User: The target is a nucleic acid-binding protein from Streptomyces.

Target sequence: MPTTYDFPSDLLAGQEELHQVRAELSALLKRLPWSVEPLDGFSDTGGWRKVERPASPGWTPDEQAEVEKLRQREHELAVFVSGHRFWTEVAATERVEGRMRLKHAHDTTPADDRADNG

Starting minibinder: NKEIKEEIIAILKMMIEDIKEVGEYYLSLYEQTGYGFIKEYFKAFEKNVKAYIKVRKKQLIEAIKKLQ

Modelled complex:
Amino acid sequence: MPTTYDFPSDLLAGQEELHQVRAELSALLKRLPWSVEPLDGFSDTGGWRKVERPASPGWTPDEQAEVEKLRQREHELAVFVSGHRFWTEVAATERVEGRMRLKHAHDTTPADDRADNG
Amino acid sequence: NKEIKEEIIAILKMMIEDIKEVGEYYLSLYEQTGYGFIKEYFKAFEKNVKAYIKVRKKQLIEAIKKLQ
Repeated sequence: MPTTYDFPSDLLAGQEELHQVRAELSALLKRLPWSVEPLDGFSDTGGWRKVERPASPGWTPDEQAEVEKLRQREHELAVFVSGHRFWTEVAATERVEGRMRLKHAHDTTPADDRADNG
Repeated sequence: NKEIKEEIIAILKMMIEDIKEVGEYYLSLYEQTGYGFIKEYFKAFEKNVKAYIKVRKKQLIEAIKKLQ
């Protein structure tokens, strides 16, 4: 019984693009203001508990559209990978392992390149 | 039938893995960006989960039809 999976090229490409899109969405959200809507800052230093939060200008329409575009693509790719017909060709007891192998297919980057530099 | 039982278990296990993966992704986004986007993250998570369930429901219906 093989423990290696020959993933179809479209499934591999879909999973790789899913990782890419999720990374792009994460990077975008980290550099955008912390709220979609404009919100005033908040500071309550007079109570028993200090609470502070910076003001947020909210997102511009272009920023909202870029996030929506990435999220829509993330959704499409997630559904494509999950529903791929390849999984029906894998033995039932091997599918979860196959899914985990696909998820980490690009994680086989040589450890020497990622040796601890920090 | 043992083979059909194994198929149903696999379908459900794959659904659990899909939901876990997308939940971990949006949890990570929340941890990196804070609560300001929590409503949007729940909507995106819910949309993906609904699609995963739709995929698996179709597979379960097909597996059950083999019993008839």

Model: All structures here, and all judgments of whether binding rises, falls or holds, are computed rather than measured.

User: The first trial makes the binder mutations E17M and N48Y. E17 rests on target V96, and N48 hydrogen-bonds to target E74 and H75. Should this pair be avoided?

Model: Yes, predicted binding drops, so the starting design remains the parent. M17 additionally reaches target R99 and M100, and Y48 still bonds to E74 and H75, but binder Y52 loses target A78 and binder T33 loses target K30. The bulky tyrosine may crowd its neighbours.

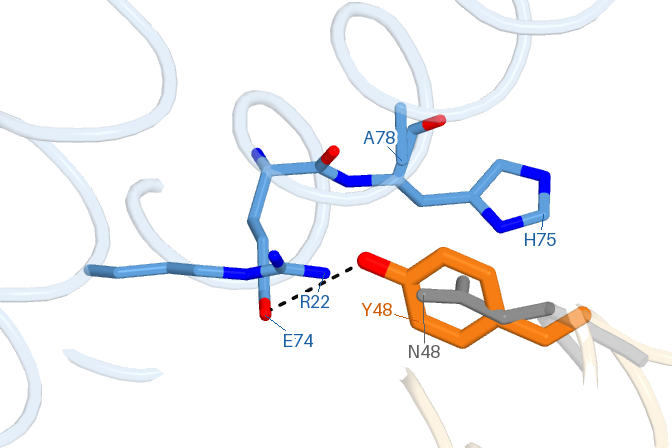
N48Y near target E74, H75 and A78, with old side chains gray, new ones orange and target residues blue. These views use one predicted model apiece and draw its polar contacts as dashes; a bond that most other predictions lack is treated as absent in the text.

User: Next come E7F, A51D and R56K. E7 forms a salt bridge with target R95, A51 grazes H75 and V79, and R56 hydrogen-bonds to S82. Is binding up, down or flat?

Model: Sharply down in the prediction, with no reliable binding arrangement. Phenylalanine cannot form a salt bridge, and lysine offers fewer hydrogen-bonding options than arginine; either could matter.

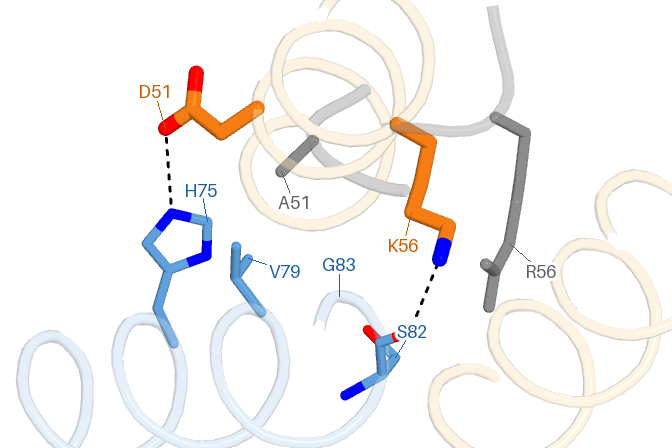
R56K and A51D near target H75, V79 and S82.

User: What affinity change is expected for E21Q, E24L and K47M? E21 pairs with target R22 and R99, E24 brushes K103, and K47 bonds to Q72 and lies against H75.

Model: A large predicted decrease. Q21 only hydrogen-bonds to target K103, L24 makes no lasting contact, and M47 keeps just H75. Removing negative charge beside this basic patch is a likely cause.

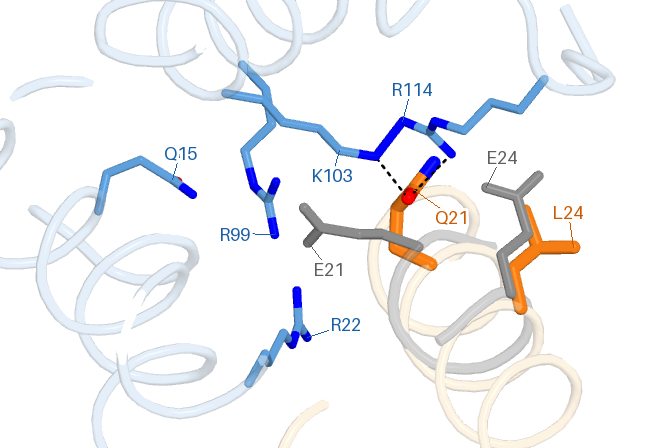
E21Q and E24L near target R22, R99 and K103.

User: Q32 lies against target K30, Y35 hydrogen-bonds to R53, and E40 touches V36. True or false: the Q32K, Y35F, E40I variant binds less tightly than the parent.

Model: False; predicted binding is roughly equal, and the parent stays. K32 skims target S26 and K30, F35 has no stable contact, and I40 settles on W59. The R53 bond seems dispensable, unless the new packing compensates.

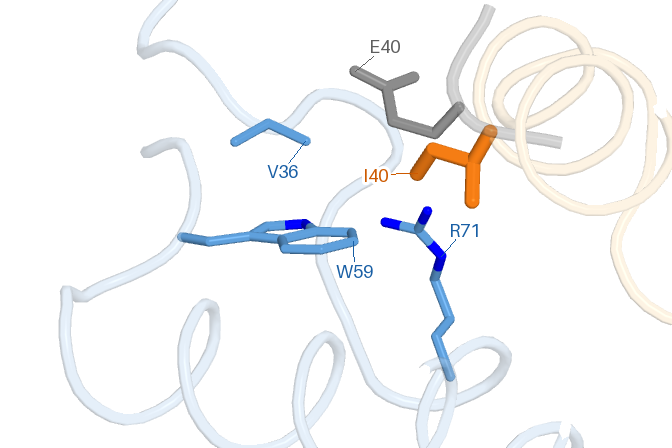
E40I near target V36, W59 and R71.

User: Should L29Q, K47D and V55N be avoided? Binder L29 sits against target S26 and L29, K47 meets Q72 and H75, and V55 grazes V79 and G83.

Model: Yes, modelled binding falls. Q29 hydrogen-bonds to target S26, D47 pairs with R71, and N55 stays marginal. These polar contacts may not repay the loss of leucine packing and the Q72 bond.

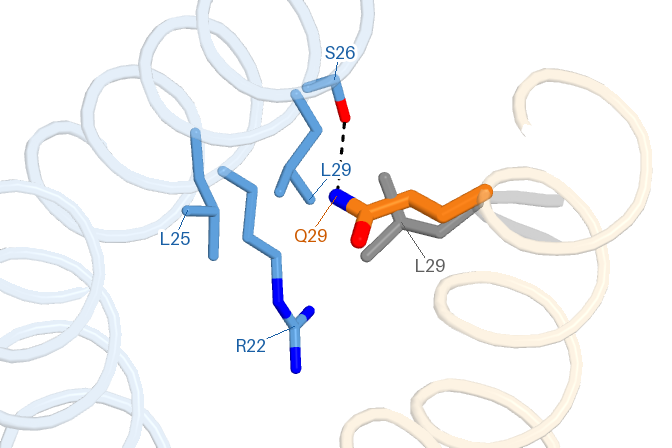
L29Q near target S26 and L29.

User: Up, down or flat after E7D, A44I and R56E? E7 pairs with target R95, A44 rests on R71, and R56 bonds to S82.

Model: Far down, and the prediction finds no dependable placement. Aspartate shortens the reach toward target R95, isoleucine adds bulk, and glutamate cannot donate arginine's hydrogen bonds. Their effects cannot be separated.

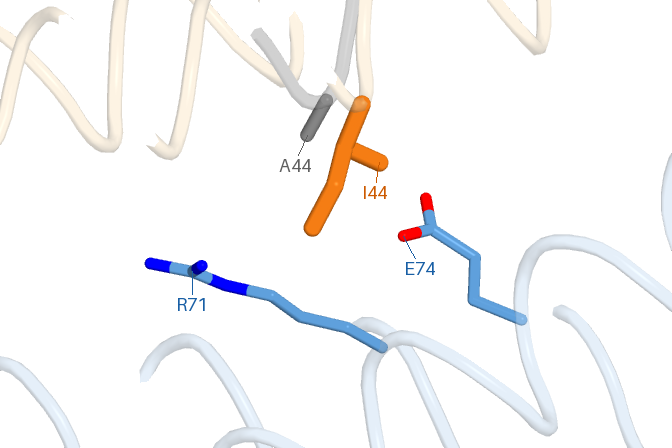
A44I near target R71 and E74.

User: What is expected from E21R with E24I? E21 bridges target R22 and R99, while E24 lies at the edge of K103.

Model: A large decrease in predicted affinity, with no convincing complex. Arginine would face positively charged target residues, so repulsion is plausible, consistent with the trial containing E21Q.

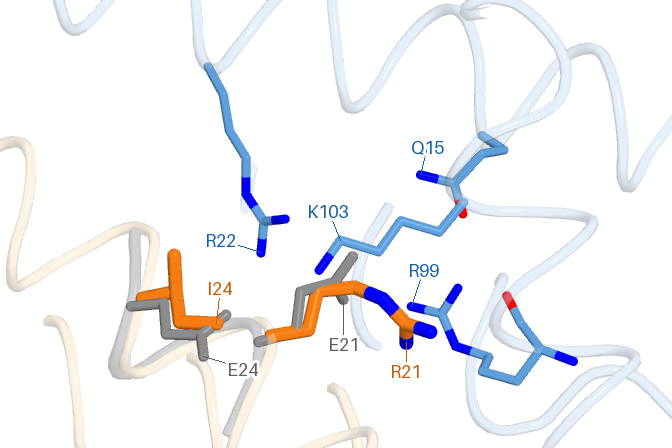
E21R and E24I overlaid on the parent's pose, near target R22, R99 and K103.

User: Y25 contacts target R22 and L25 and bonds to the R22 backbone. Loop residue F37 nestles among target L29, P33, W34, S35 and W59. True or false: Y25F with F37Y binds less tightly than the parent.

Model: False; it is predicted to bind more tightly and becomes the parent. F25 keeps the packing without the bond, Y37 meets target L29, V36 and W59, and binder Q32 gains a hydrogen bond to target K30. At position 25, the ring apparently matters more than the hydroxyl, though neither mutation is tested alone.

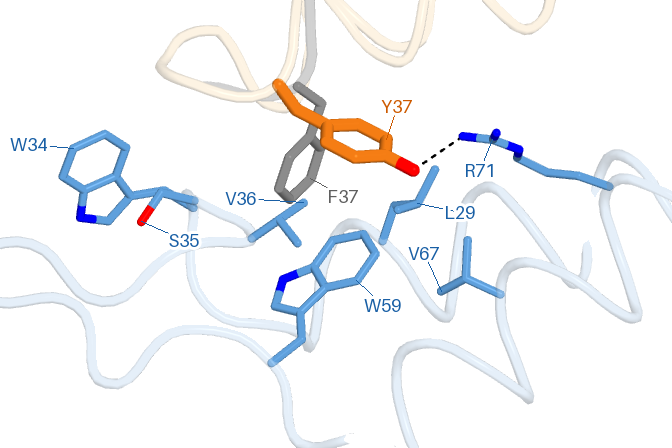
F37Y near target L29, V36 and W59.

User: Should E21D, A44S and A51G be avoided? E21 pairs with target R22 and R99, A44 now only brushes R71, and A51 grazes H75 and V79.

Model: No, together they boost predicted binding, and this becomes the parent. D21 forms salt bridges with target R22 and K103, and binder E24 also pairs with K103. S44 hydrogen-bonds to target R71, while G51 stays marginal. The rearranged charge pairs and new bond could both contribute.

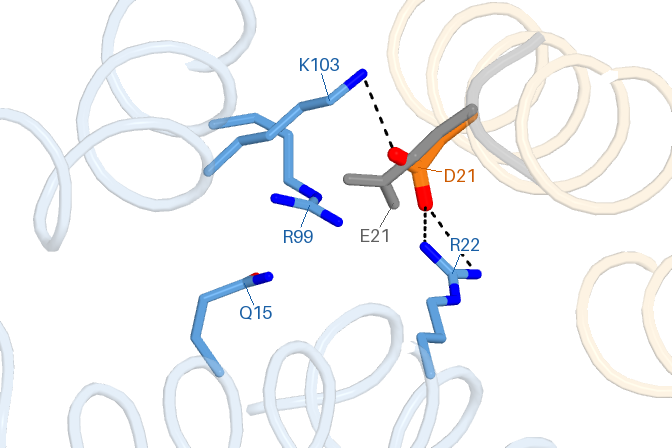
E21D near target R22, R99 and K103.

User: E6 skims target A92, M14 lies among W87, R95, V96 and R99, and Y37 now rests on W59. Is binding up, down or flat after E6F, M14E and Y37Q?

Model: Steeply down, as computed. F6 adds little, and E14 pairs with target R95 but abandons the rest of its site. Q37 leaves W59 for W34 and the P33 backbone. Lost hydrophobic packing probably outweighs the polar gains.

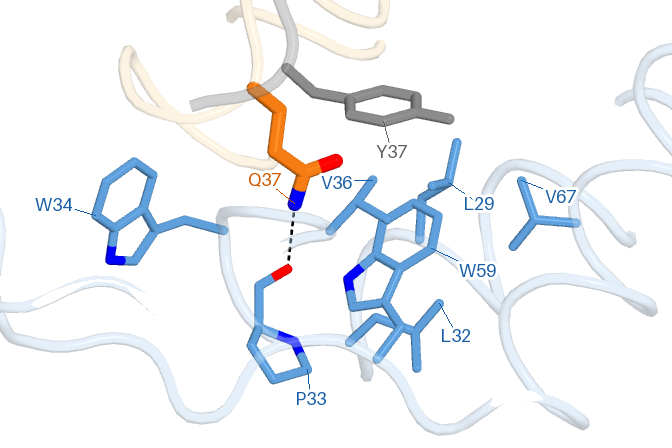
Y37Q near target P33, W34 and W59.

User: What change is expected for D21E, F25V and Q32M? D21 pairs with target R22 and K103, F25 covers R22 and L25, and Q32 bonds to K30.

Model: A large predicted decrease. E21 returns to target R22 and R99, V25 loses L25, and M32 touches K30 without bonding. The bonds from binder E24 to target K103 and binder N48 to target E74 also vanish. Since earlier parents carry E21, losing the ring is a reasonable suspect.

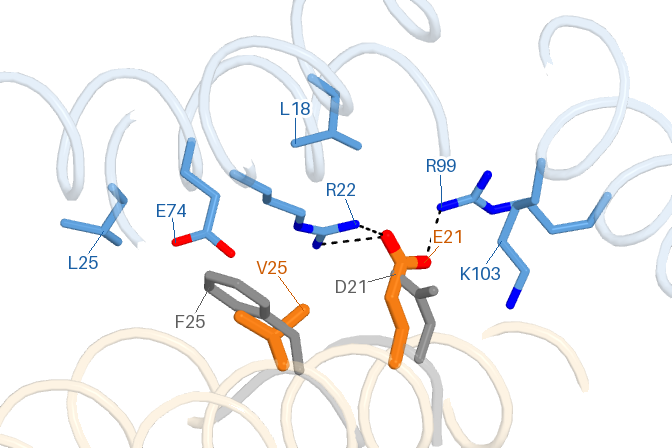
D21E and F25V near target R22, L25 and R99.

User: A10 touches target A92, and Y37 touches W59. True or false: A10Q with Y37M binds less tightly than the parent.

Model: False; modelled binding is about equal, so the parent is kept. Q10 extends to target T93, and M37 contacts W34 and W59. A flexible hydrophobic side chain seems able to replace the ring here.

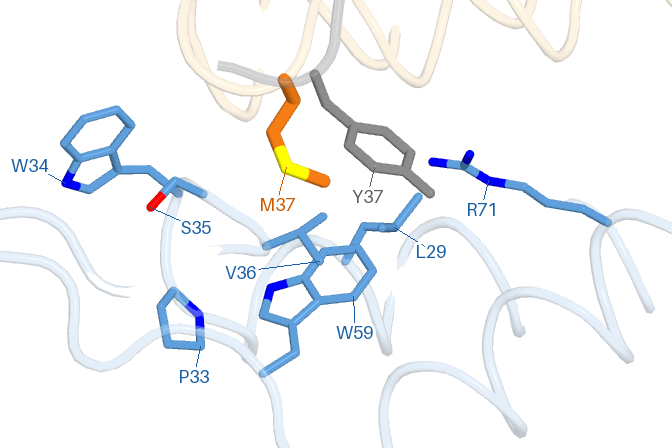
Y37M near target W34 and W59.

User: Should V22S and K43E be avoided? V22 only brushes target R22 and E74, and K43 brushes R71.

Model: Yes, predicted binding drops sharply. S22 stays marginal and E43 holds no contact, yet the binder shifts, separating its M14, E24 and T33 from target V96, K103 and L29, respectively. The mutated residues' contacts do not explain this; perhaps valine supports the binder's own fold.

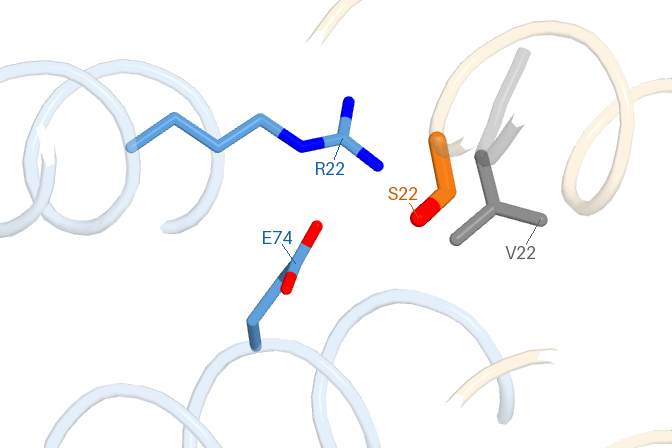
V22S near target R22 and E74.

User: Up, down or flat for Q32L, N48L and R56F? These binder residues hydrogen-bond to target K30, to E74 and H75, and to S82, respectively.

Model: Down by a wide margin in the prediction. L32 lies against target S26 and K30, L48 against H75 and A78, and F56 against S82. None of these side chains can hydrogen-bond, and packing alone appears a poor substitute.

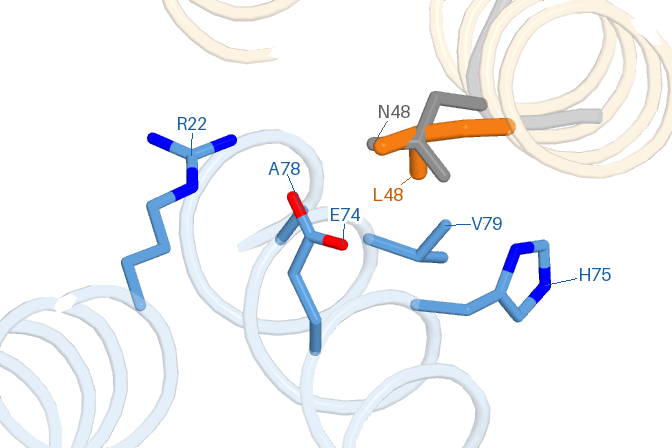
N48L near target E74, H75 and A78.

User: What affinity change is expected for A10V, L29F and V55I? A10 touches target A92, binder L29 meets target S26 and L29, and V55 rests on G83.

Model: A predicted decrease. V10 adds target R95, F29 trades S26 for L25, and I55 adds V79 and S82. The broader contact does not explain the decline, though larger side chains may fit less comfortably.

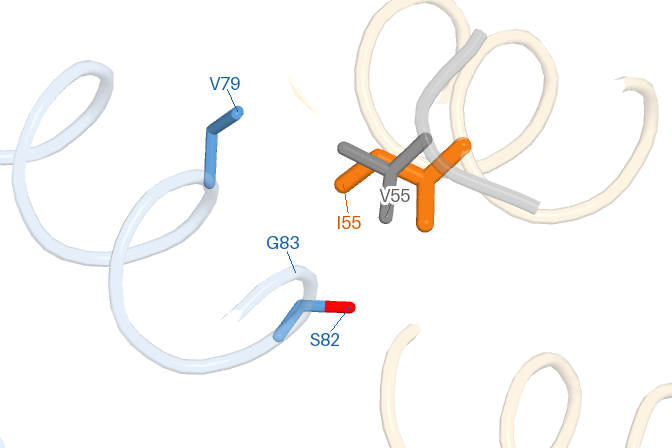
V55I near target V79, S82 and G83.

User: E7 pairs with target R95, Y35 now lies on W34, and G51 grazes H75 and V79. True or false: E7V, Y35F and G51D together bind less tightly than the parent.

Model: True, predicted binding is weaker. V7 loses the salt bridge, F35 only skims target W34, and D51 hydrogen-bonds to H75. Binder E40 also loses its salt bridge with target R71. The missing charge pairs are plausible causes, as Y35F also appears in a neutral trial.

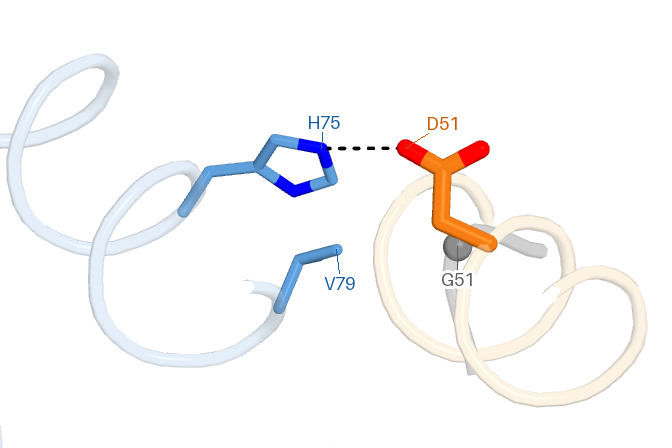
G51D near target H75 and V79.

User: Which design is best overall, and what does this target want?

Model: The best predicted binder carries E21D, Y25F, F37Y, A44S and A51G: NKEIKEEIIAILKMMIEDIKDVGEFYLSLYEQTGYGYIKEYFKSFEKNVKGYIKVRKKQLIEAIKKLQ

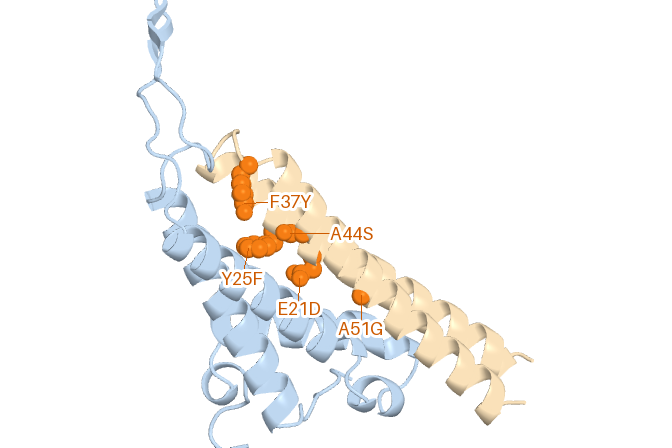
The final complex, with the target pale blue, the binder pale orange and side chains changed from the start as orange spheres.

Because mutations come in groups, individual preferences remain inferences. On the binder's first helix, the predictions favor acids facing the target's basic residues: E7 at R95, D18 at R99, D21 at R22 and K103, and E24 at K103.

They also favor hydrophobic packing, with binder M14 beside target W87 and V96, a ring at position 25 over target R22 and L25, and leucine at 29 against target L29. In the loop, position 37 suits an aromatic residue or methionine against target W59.

On the second helix, they favor hydrogen bonding from binder S44 to target R71, K47 to Q72, N48 to E74 and H75, and R56 to S82.

They disfavor variants that neutralize or reverse the charge at binder position 21, make positions 14 or 22 polar, shrink the ring at 25, or replace E7, N48 or R56. Extra contact from larger side chains does not by itself mean tighter predicted binding.